The starting design was a 64-residue minibinder with two helices, directed against a DUF177 domain-containing protein from a Deltaproteobacteria bacterium. All structures and effects described here are computed predictions, plausible but untested by experiment.

Target sequence: MLIRIDEIPKAGLRVHLHRKPDWLKDFIEPDDVIAPELTKPLNVDLEITKEKQFFKVKGIEKGTFKLLCHRCGEAFEFILEEAFEFLLVGKEFSPKEEEHELTPEEMDYEFFDGEKIDVEKILVEQIFLAMPQKILCREDCKGLCPQCGTNLNNETCNCSQLRINPMFQALANWKPSRSK

Starting binder sequence: MPEYREPKTRSEAFEQYLDAIREQARLLLRPPSADPEERERVLREADYYDEQADRDKARAKAMR

Computed backbone of the complex, before any changes:
Amino acid sequence: MLIRIDEIPKAGLRVHLHRKPDWLKDFIEPDDVIAPELTKPLNVDLEITKEKQFFKVKGIEKGTFKLLCHRCGEAFEFILEEAFEFLLVGKEFSPKEEEHELTPEEMDYEFFDGEKIDVEKILVEQIFLAMPQKILCREDCKGLCPQCGTNLNNETCNCSQLRINPMFQALANWKPSRSK
Amino acid sequence: MPEYREPKTRSEAFEQYLDAIREQARLLLRPPSADPEERERVLREADYYDEQADRDKARAKAMR
């Protein structure tokens, strides 16, 4: 969905959007390890208003995702409800490149070169920014056993007991000639 | 591990953020090594990308 900047009303443009779960797949590589799976339609309220030399983009995204835990690999549900706001500025209004360091305020700007605002890019970027940085099914996820791959959140394995304790090693080497 | 680069734009920060969390994910999803020193090295490298991601995420978010 592309919005022509010259067609944005003085009062602003307000759009309510729905995106079916399959929509997100068009923007994700099939084997992307951080890719969320949208499981219910994404709902978006988007508002674009024109200021003097920039456009203010405000919105809220609401969606339900399936994520894979980066520690144990189990799927879990993540509910997203995230508001966002940023500014789009035409490149002709940007500071001169060779003589300028970005200020903190300028870091809030998104410079664009064109006559159109790419809504899909905005939606996808805001989804990824709203994802947990550490994708864990729970904060204290125990992960997988390094020896056998058992999910330690659900069960225990014998691999820690197979590591020879120095005390157990001494008992295993005990010889009958020392008895008595 | 690559040296961290300050992003020049919000879009660069976003792309660096994604790259950092992808690298962290790849490290953490590997089967753990049997060598304790290798396991520790992998965790330190994952922590490096976690810190890089923090910096880039803050810059990629609007109105910070």
């Amino acid at each position: 969905m592309l919005i022509r900047i010259d067609e944005i009303p003085k009062a602003g443009l307000r759009v309510h959007l729905h995106r079916k779960p399959d929509w997100l797949k068009d923007f994700i590589e099939p084997d992307d390890v951080i890719a969320p799976e949208l499981t219910k339609p994404l709902n978006v309220d988007l508002e674009i208003t024109k200021e003097k030399q920039f456009f203010k983009v405000k919105g809220i995204e609401k969606g339900t995702f399936k994520l894979l835990c980066h520690r144990c690999g189990e799927a879990f549900e993540f509910i997203l409800e995230e508001a966002f706001e940023f500014l789009l500025v035409g490149k002709e209004f940007s500071p001169k490149e060779e003589e300028h360091e970005l200020t903190p305020e300028e870091m809030d700007y998104e410079f664009f070169d064109g006559e159109k605002i790419d809504v899909e890019k905005i939606l996808v970027e805001q989804i990824f920014l709203a994802m947990p940085q550490k994708i864990l099914c729970r904060e204290d996820c125990k992960g997988l056993c390094p020896q056998c791959g058992t999910n330690l959140n659900n069960e225990t394995c014998n691999c820690s007991q197979l590591r020879i304790n120095p005390m157990f090693q001494a008992l295993a080497n005990w010889k009958p000639s020392r008895s008595k | 591990m690559p040296e961290y680069r300050e992003p020049k734009t919000r879009s660069e920060a976003f792309e660096q953020y994604l790259d950092a969390i992808r690298e962290q994910a790849r490290l953490l999803l590997r089967p753990p090594s049997a060598d304790p020193e290798e396991r520790e090295r992998v965790l330190r490298e994952a922590d490096y990308y976690d810190e890089q991601a923090d910096r880039d995420k803050a810059r990629a978010k609007a109105m910070r």

The binder's first helix ran from Arg10, paired with the target's Glu110 and Glu125, past the target's Phe128 and Leu129, to a loop containing target residues Asp32, Val33 and Ile34, and on to the target's His70. Its second helix made polar contacts with the target's Gln133 and Lys134. Each new design was made from, and compared with, the best one so far, called the template. All edits were to the binder.

The first design, L18I, changed a leucine in the first helix that rested on the target's Phe128. Predicted affinity was essentially unchanged, and the template was kept. The binder shifted, with Ile18 touching both Phe128 and the target's Ile34. This hydrophobic patch appeared to accept either isomer.

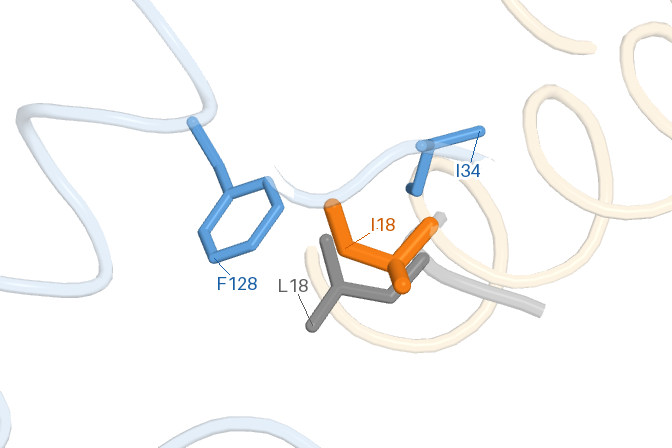
L18I beside the target's Ile34 and Phe128, with the old side chain gray, the new one orange and target residues blue. These views use one predicted model apiece and draw its polar contacts as dashes; the description keeps to bonds found in a majority of the models.

P32Q replaced a proline in the loop between the helices, which lay against the target's Pro146. The edit was predicted to be neutral and was not retained. Gln32 only grazed Pro146, but the binder moved and its Arg64 formed a salt bridge with the target's Asp108, so losses and gains may have cancelled.

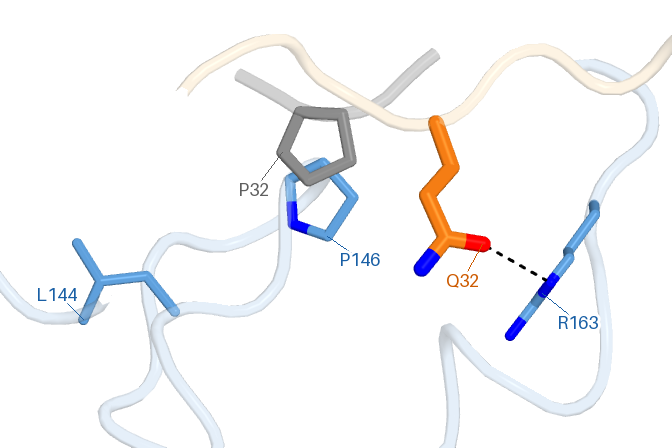
P32Q with the target's Leu144, Pro146 and Arg163.

In the first helix, Gln24 made only glancing contact with the target's Gln133 and Lys134. With Q24M, predicted affinity increased, and this design became the template. Met24 packed against both residues, and the binder's Leu28 gained contact with the target's His70. Even polar side chains have nonpolar carbon stems, and a flexible methionine probably covered these better than glutamine had.

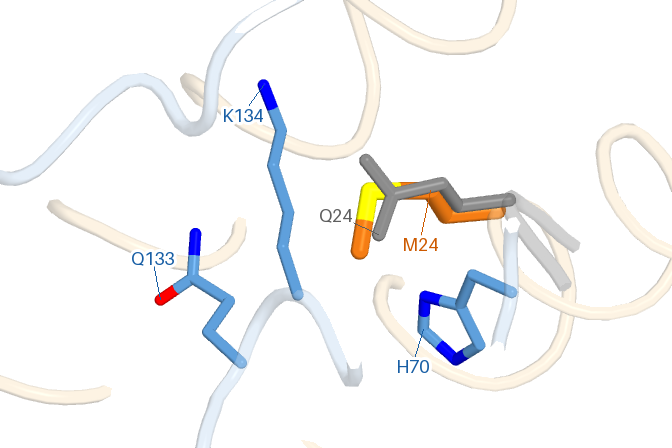
Q24M with the target's His70, Gln133 and Lys134.

L28R put a charge in place of that leucine, which now touched the target's His70 and Trp174. The design was predicted to bind far worse and was discarded. Arg28 merely brushed His70 and Leu144 on the target, the binder shifted, and its Arg10 lost the salt bridge to Glu110. A long, polar side chain was probably a poor substitute for leucine against the histidine ring.

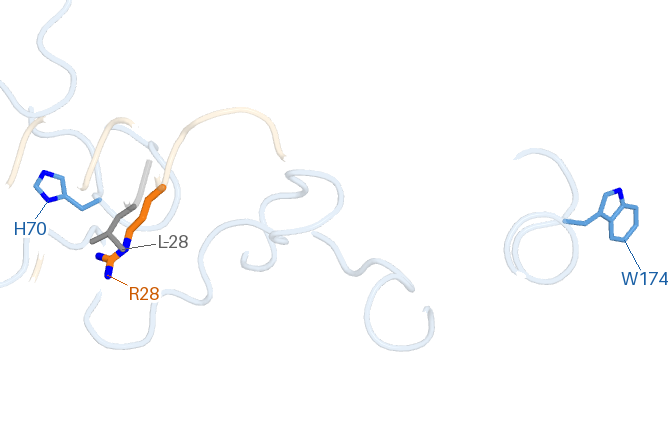
L28R with the target's His70 and Trp174.

The next design combined S11A, F14Y and M63L. In the first helix, Ser11 had hydrogen-bonded to the target's Glu110, and Phe14 had lain against its Glu125, Phe128 and Leu129. Met63, in the tail, had skimmed its Pro104 and Asp108. The combination was predicted to be beneficial, and all three edits entered the template.

Ala11 made no lasting contact, Tyr14 kept the same partners, and Leu63 grazed the target's Glu85. Elsewhere, the binder's Tyr17 gained a hydrogen bond to the backbone of Phe128, its Asp47 paired with Lys134, and its Pro32 reached Leu144, although some contacts, including that of Leu28 with Trp174, disappeared. Alanine favors helices, and tyrosine adds a hydroxyl while preserving the ring, but no single edit could be credited.

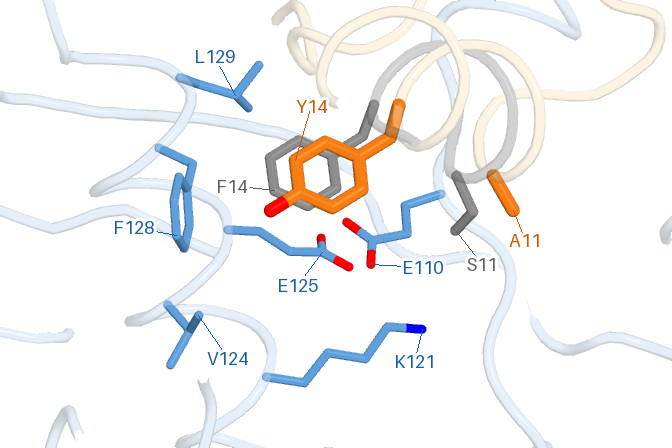
F14Y and S11A with target residues including Glu110, Glu125, Phe128 and Leu129.

D50P, A53N and R59Y all altered the second helix. Asp50 had hydrogen-bonded to the target's Gln133 and formed a salt bridge with its Lys134. Ala53 had lightly touched Gln133, and Arg59 the target's Pro104 and Met107. Predicted affinity fell sharply, and the edits were dropped. The binder could no longer be placed reliably. Proline disrupts helices and cannot reproduce the polar contacts of aspartate, making it a plausible cause, though the other edits may have contributed.

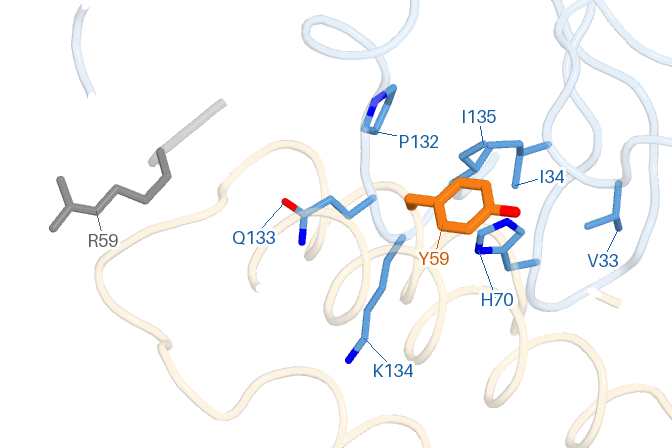
R59Y overlaid on the template's pose, with target residues including Val33, Ile34, His70 and Gln133.

A53M, made alone, lengthened the alanine at the edge of the target's Gln133. It was predicted to be strongly deleterious and was not kept. Again, no dependable binding arrangement emerged. Both replacements tried here were larger than alanine, suggesting that its light contact concealed a shortage of room.

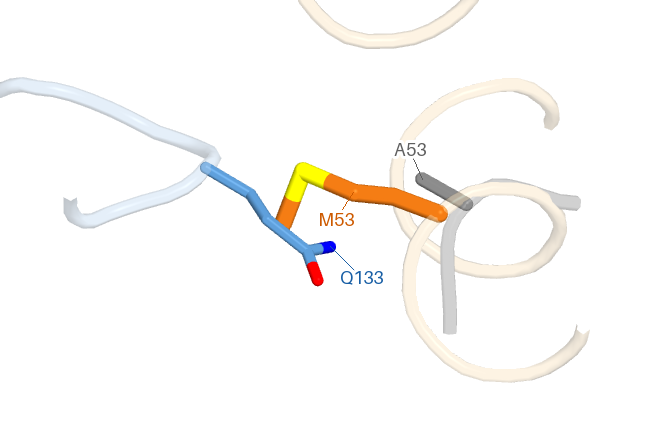
A53M overlaid on the template's pose, beside the target's Gln133.

At the start of the first helix, R10I replaced the arginine that formed salt bridges with the target's Glu110 and Glu125. A large decrease in predicted affinity followed, so the template stood. Ile10 lay against the target's Glu105 and Glu106 and made a backbone hydrogen bond to Glu105. These contacts apparently could not compensate for removing a positive charge from so acidic a surface.

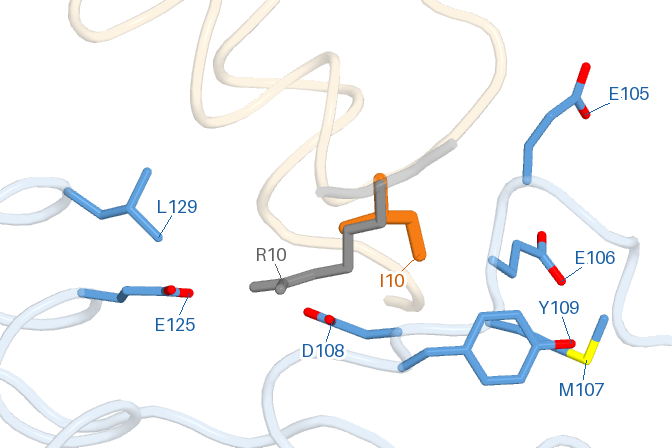
R10I with target residues including Glu105, Glu106 and Glu125.

Another design brought together A25L, D50E and R64D. Ala25, in the first helix, had packed against the target's Val33, Asp50 had engaged its Gln133 and Lys134, and the terminal Arg64 had brushed its Glu85 and Leu87. This design was predicted to bind much worse and was set aside.

Leu25 reached both Val33 and the target's His70, but the binder shifted. Glu50 kept the salt bridge without the hydrogen bonds to Gln133, and Asp64 had no steady partner. The binder's Tyr17, Leu18 and Met24 also lost contacts, as might happen if longer side chains pushed the helices out of position.

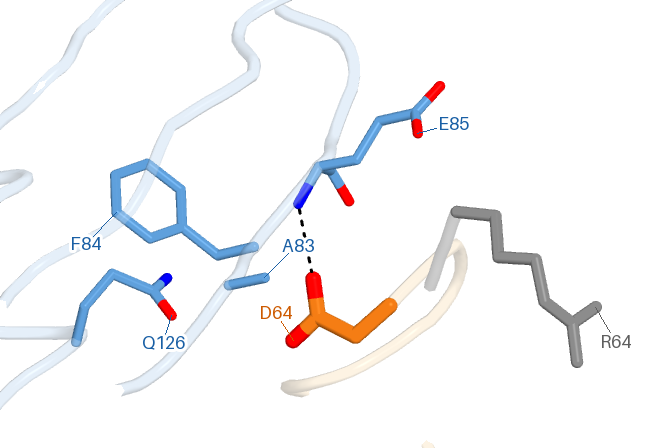
R64D with the target's Ala83, Phe84, Glu85 and Gln126, the template being overlaid on the new pose.

L63V shortened the tail leucine that skimmed the target's Glu85. The design was predicted to bind about as well as the template, which remained in place. Val63 made the same faint contact, suggesting that the exact shape of this peripheral side chain mattered little.

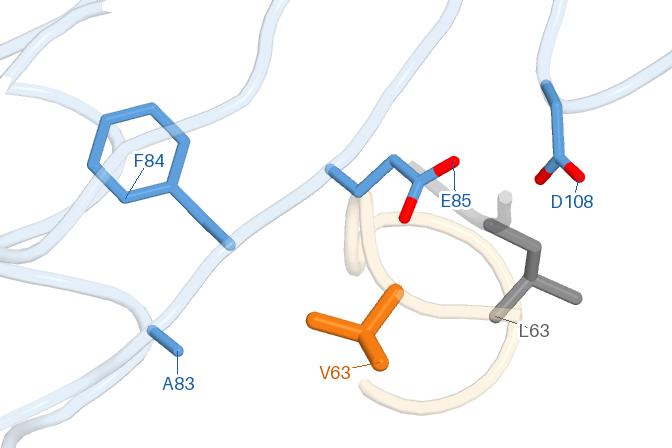
L63V with the target's Ala83, Phe84, Glu85 and Asp108.

A25L was then tested by itself, enlarging the alanine that sat against the target's Val33. Predicted affinity decreased steeply, and the edit was rejected. No reliable placement was found. Leucine probably held the first helix too far from the target, and this edit could have accounted for the decline in the earlier combination containing it.

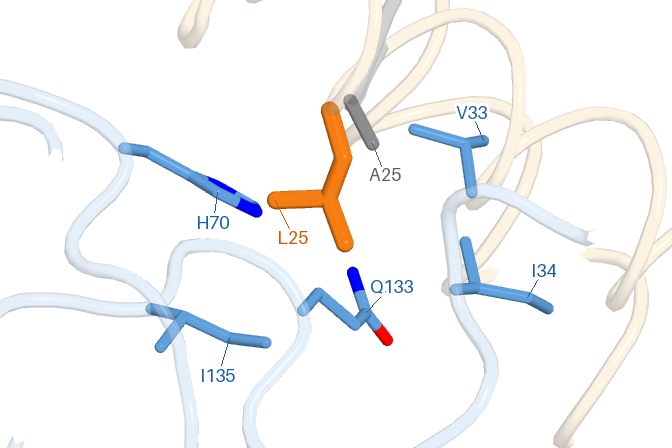
A25L overlaid on the template's pose, with target residues including Val33, Ile34 and His70.

L28H, D50E and L63I changed the binder residues facing, respectively, the target's His70, its Gln133 and Lys134, and its Glu85. Together they were predicted to be deleterious, and none was carried forward. Ile63 packed more closely on Glu85, but His28 hardly touched His70, and Glu50 again kept the salt bridge while losing the hydrogen bonds to Gln133. The binder's Tyr17 lost its backbone partner too. The pattern fitted a preference for a nonpolar residue at 28 and the shorter acid at 50, although their effects could not be separated.

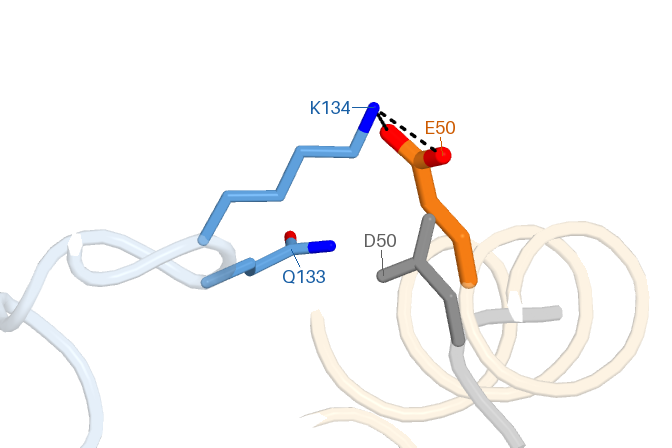
D50E with the target's Gln133 and Lys134.

R22S, R39L and K61L each removed a positive charge. Arg22, in the first helix, had paired with the target's Asp32 and lain across its Val33 and Ile34. Arg39, in the second, had rested on its Pro146, while Lys61 in the tail had grazed its Glu82 and Leu129. The design was predicted to bind far worse and was abandoned. Its position on the target was uncertain. Serine offers neither the charge nor the long stem of Arg22, a reasonable but unproven explanation.

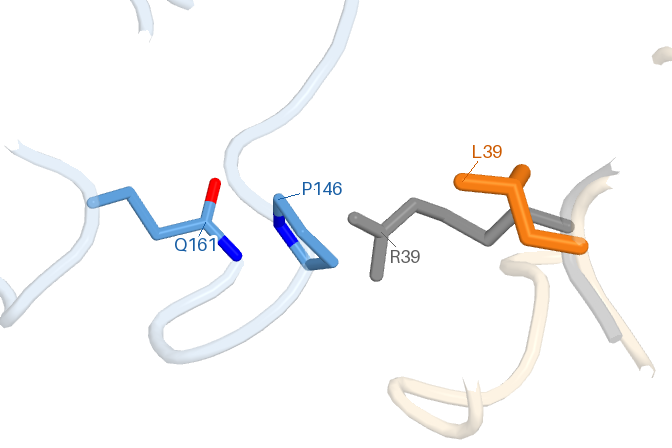
R39L overlaid on the template's pose, with the target's Pro146 and Gln161.

Y14L, I21Y and A62V reshaped the binder's first helix and tail. Tyr14 had covered the target's Glu125, Phe128 and Leu129, Ile21 had contacted its Ile34 and Gln133, and Ala62 had lightly touched its Glu85, Phe86 and Asp108. The set was predicted to be highly deleterious, leaving the template unchanged. The model yielded no trustworthy complex. Losing a ring at 14 may have left a gap, and adding one at 21 may have crowded the interface.

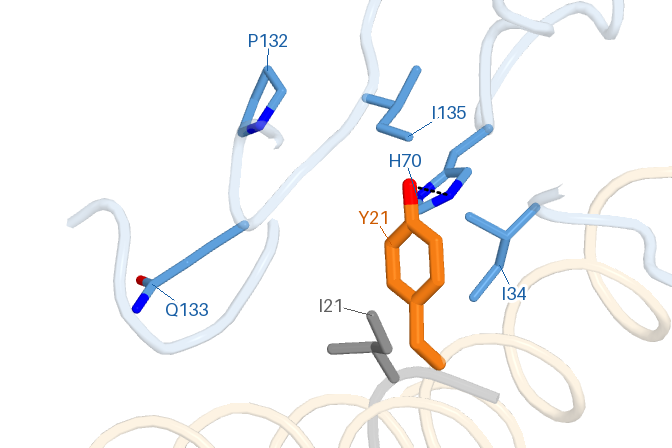
I21Y with target residues including Ile34, His70 and Gln133.

L29M, R39Q and D54Q replaced a first-helix leucine on the target's His70, the arginine on its Pro146, and a second-helix aspartate hydrogen-bonded to its Gln133. Predicted affinity decreased, and the edits were not adopted. Met29 touched the target's Val33 as well as His70, but Gln39 had no persistent contact and Gln54 only brushed Gln133. The binder's Leu18, Leu28 and Pro32 also lost contacts. Together, these losses probably outweighed the added reach of methionine.

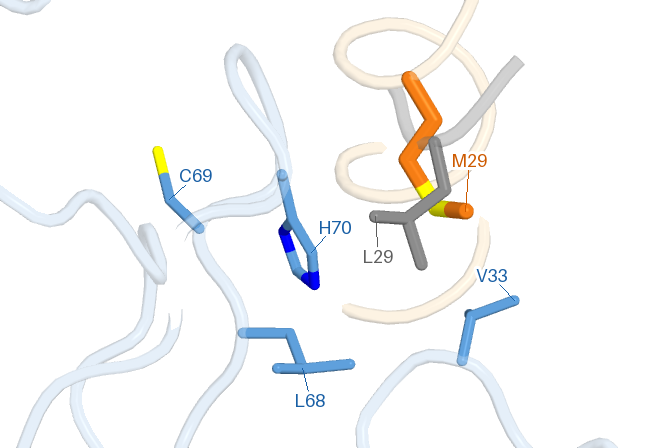
L29M with the target's Val33, Leu68, Cys69 and His70.

The best design overall carried S11A, F14Y, Q24M and M63L. It was predicted to bind far better than the starting design, with a confidently modelled interface.

Final binder sequence: MPEYREPKTRAEAYEQYLDAIREMARLLLRPPSADPEERERVLREADYYDEQADRDKARAKALR

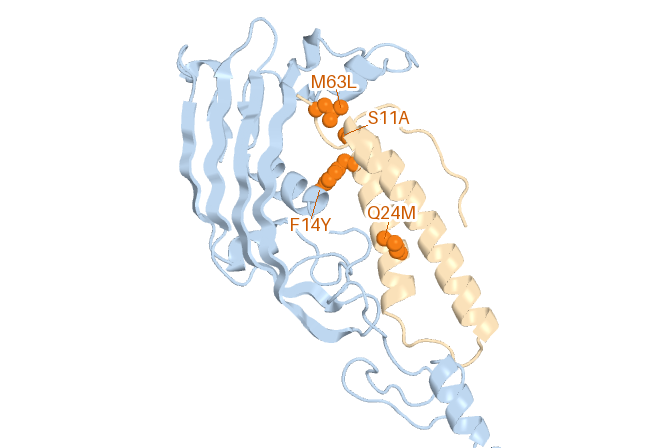
The final complex, with the target pale blue, the binder pale orange and the side chains that differ from the start shown as orange spheres.

For this target, the predictions favored a largely nonpolar face on the binder's first helix. They supported methionine at 24 against the target's Gln133 and Lys134, leucine at 28 against His70, and leucine or isoleucine at 18 against Ile34 and Phe128. An aromatic ring at 14 and isoleucine at 21 completed this face, though the evidence for them came only from combined edits.

Around it, the predictions favored complementary charges, most clearly binder Arg10 against the target's Glu110 and Glu125. More tentatively, they supported binder Arg22 against Asp32, and the short acids Asp50 and Asp54 at Gln133, with Asp50 also reaching Lys134. The binder's loop position 32 and tail position 63 tolerated some variation. The changes to avoid were added bulk at binder Ala25 or Ala53, loss of the charge at 10, and a charged or, probably, any polar residue at 28.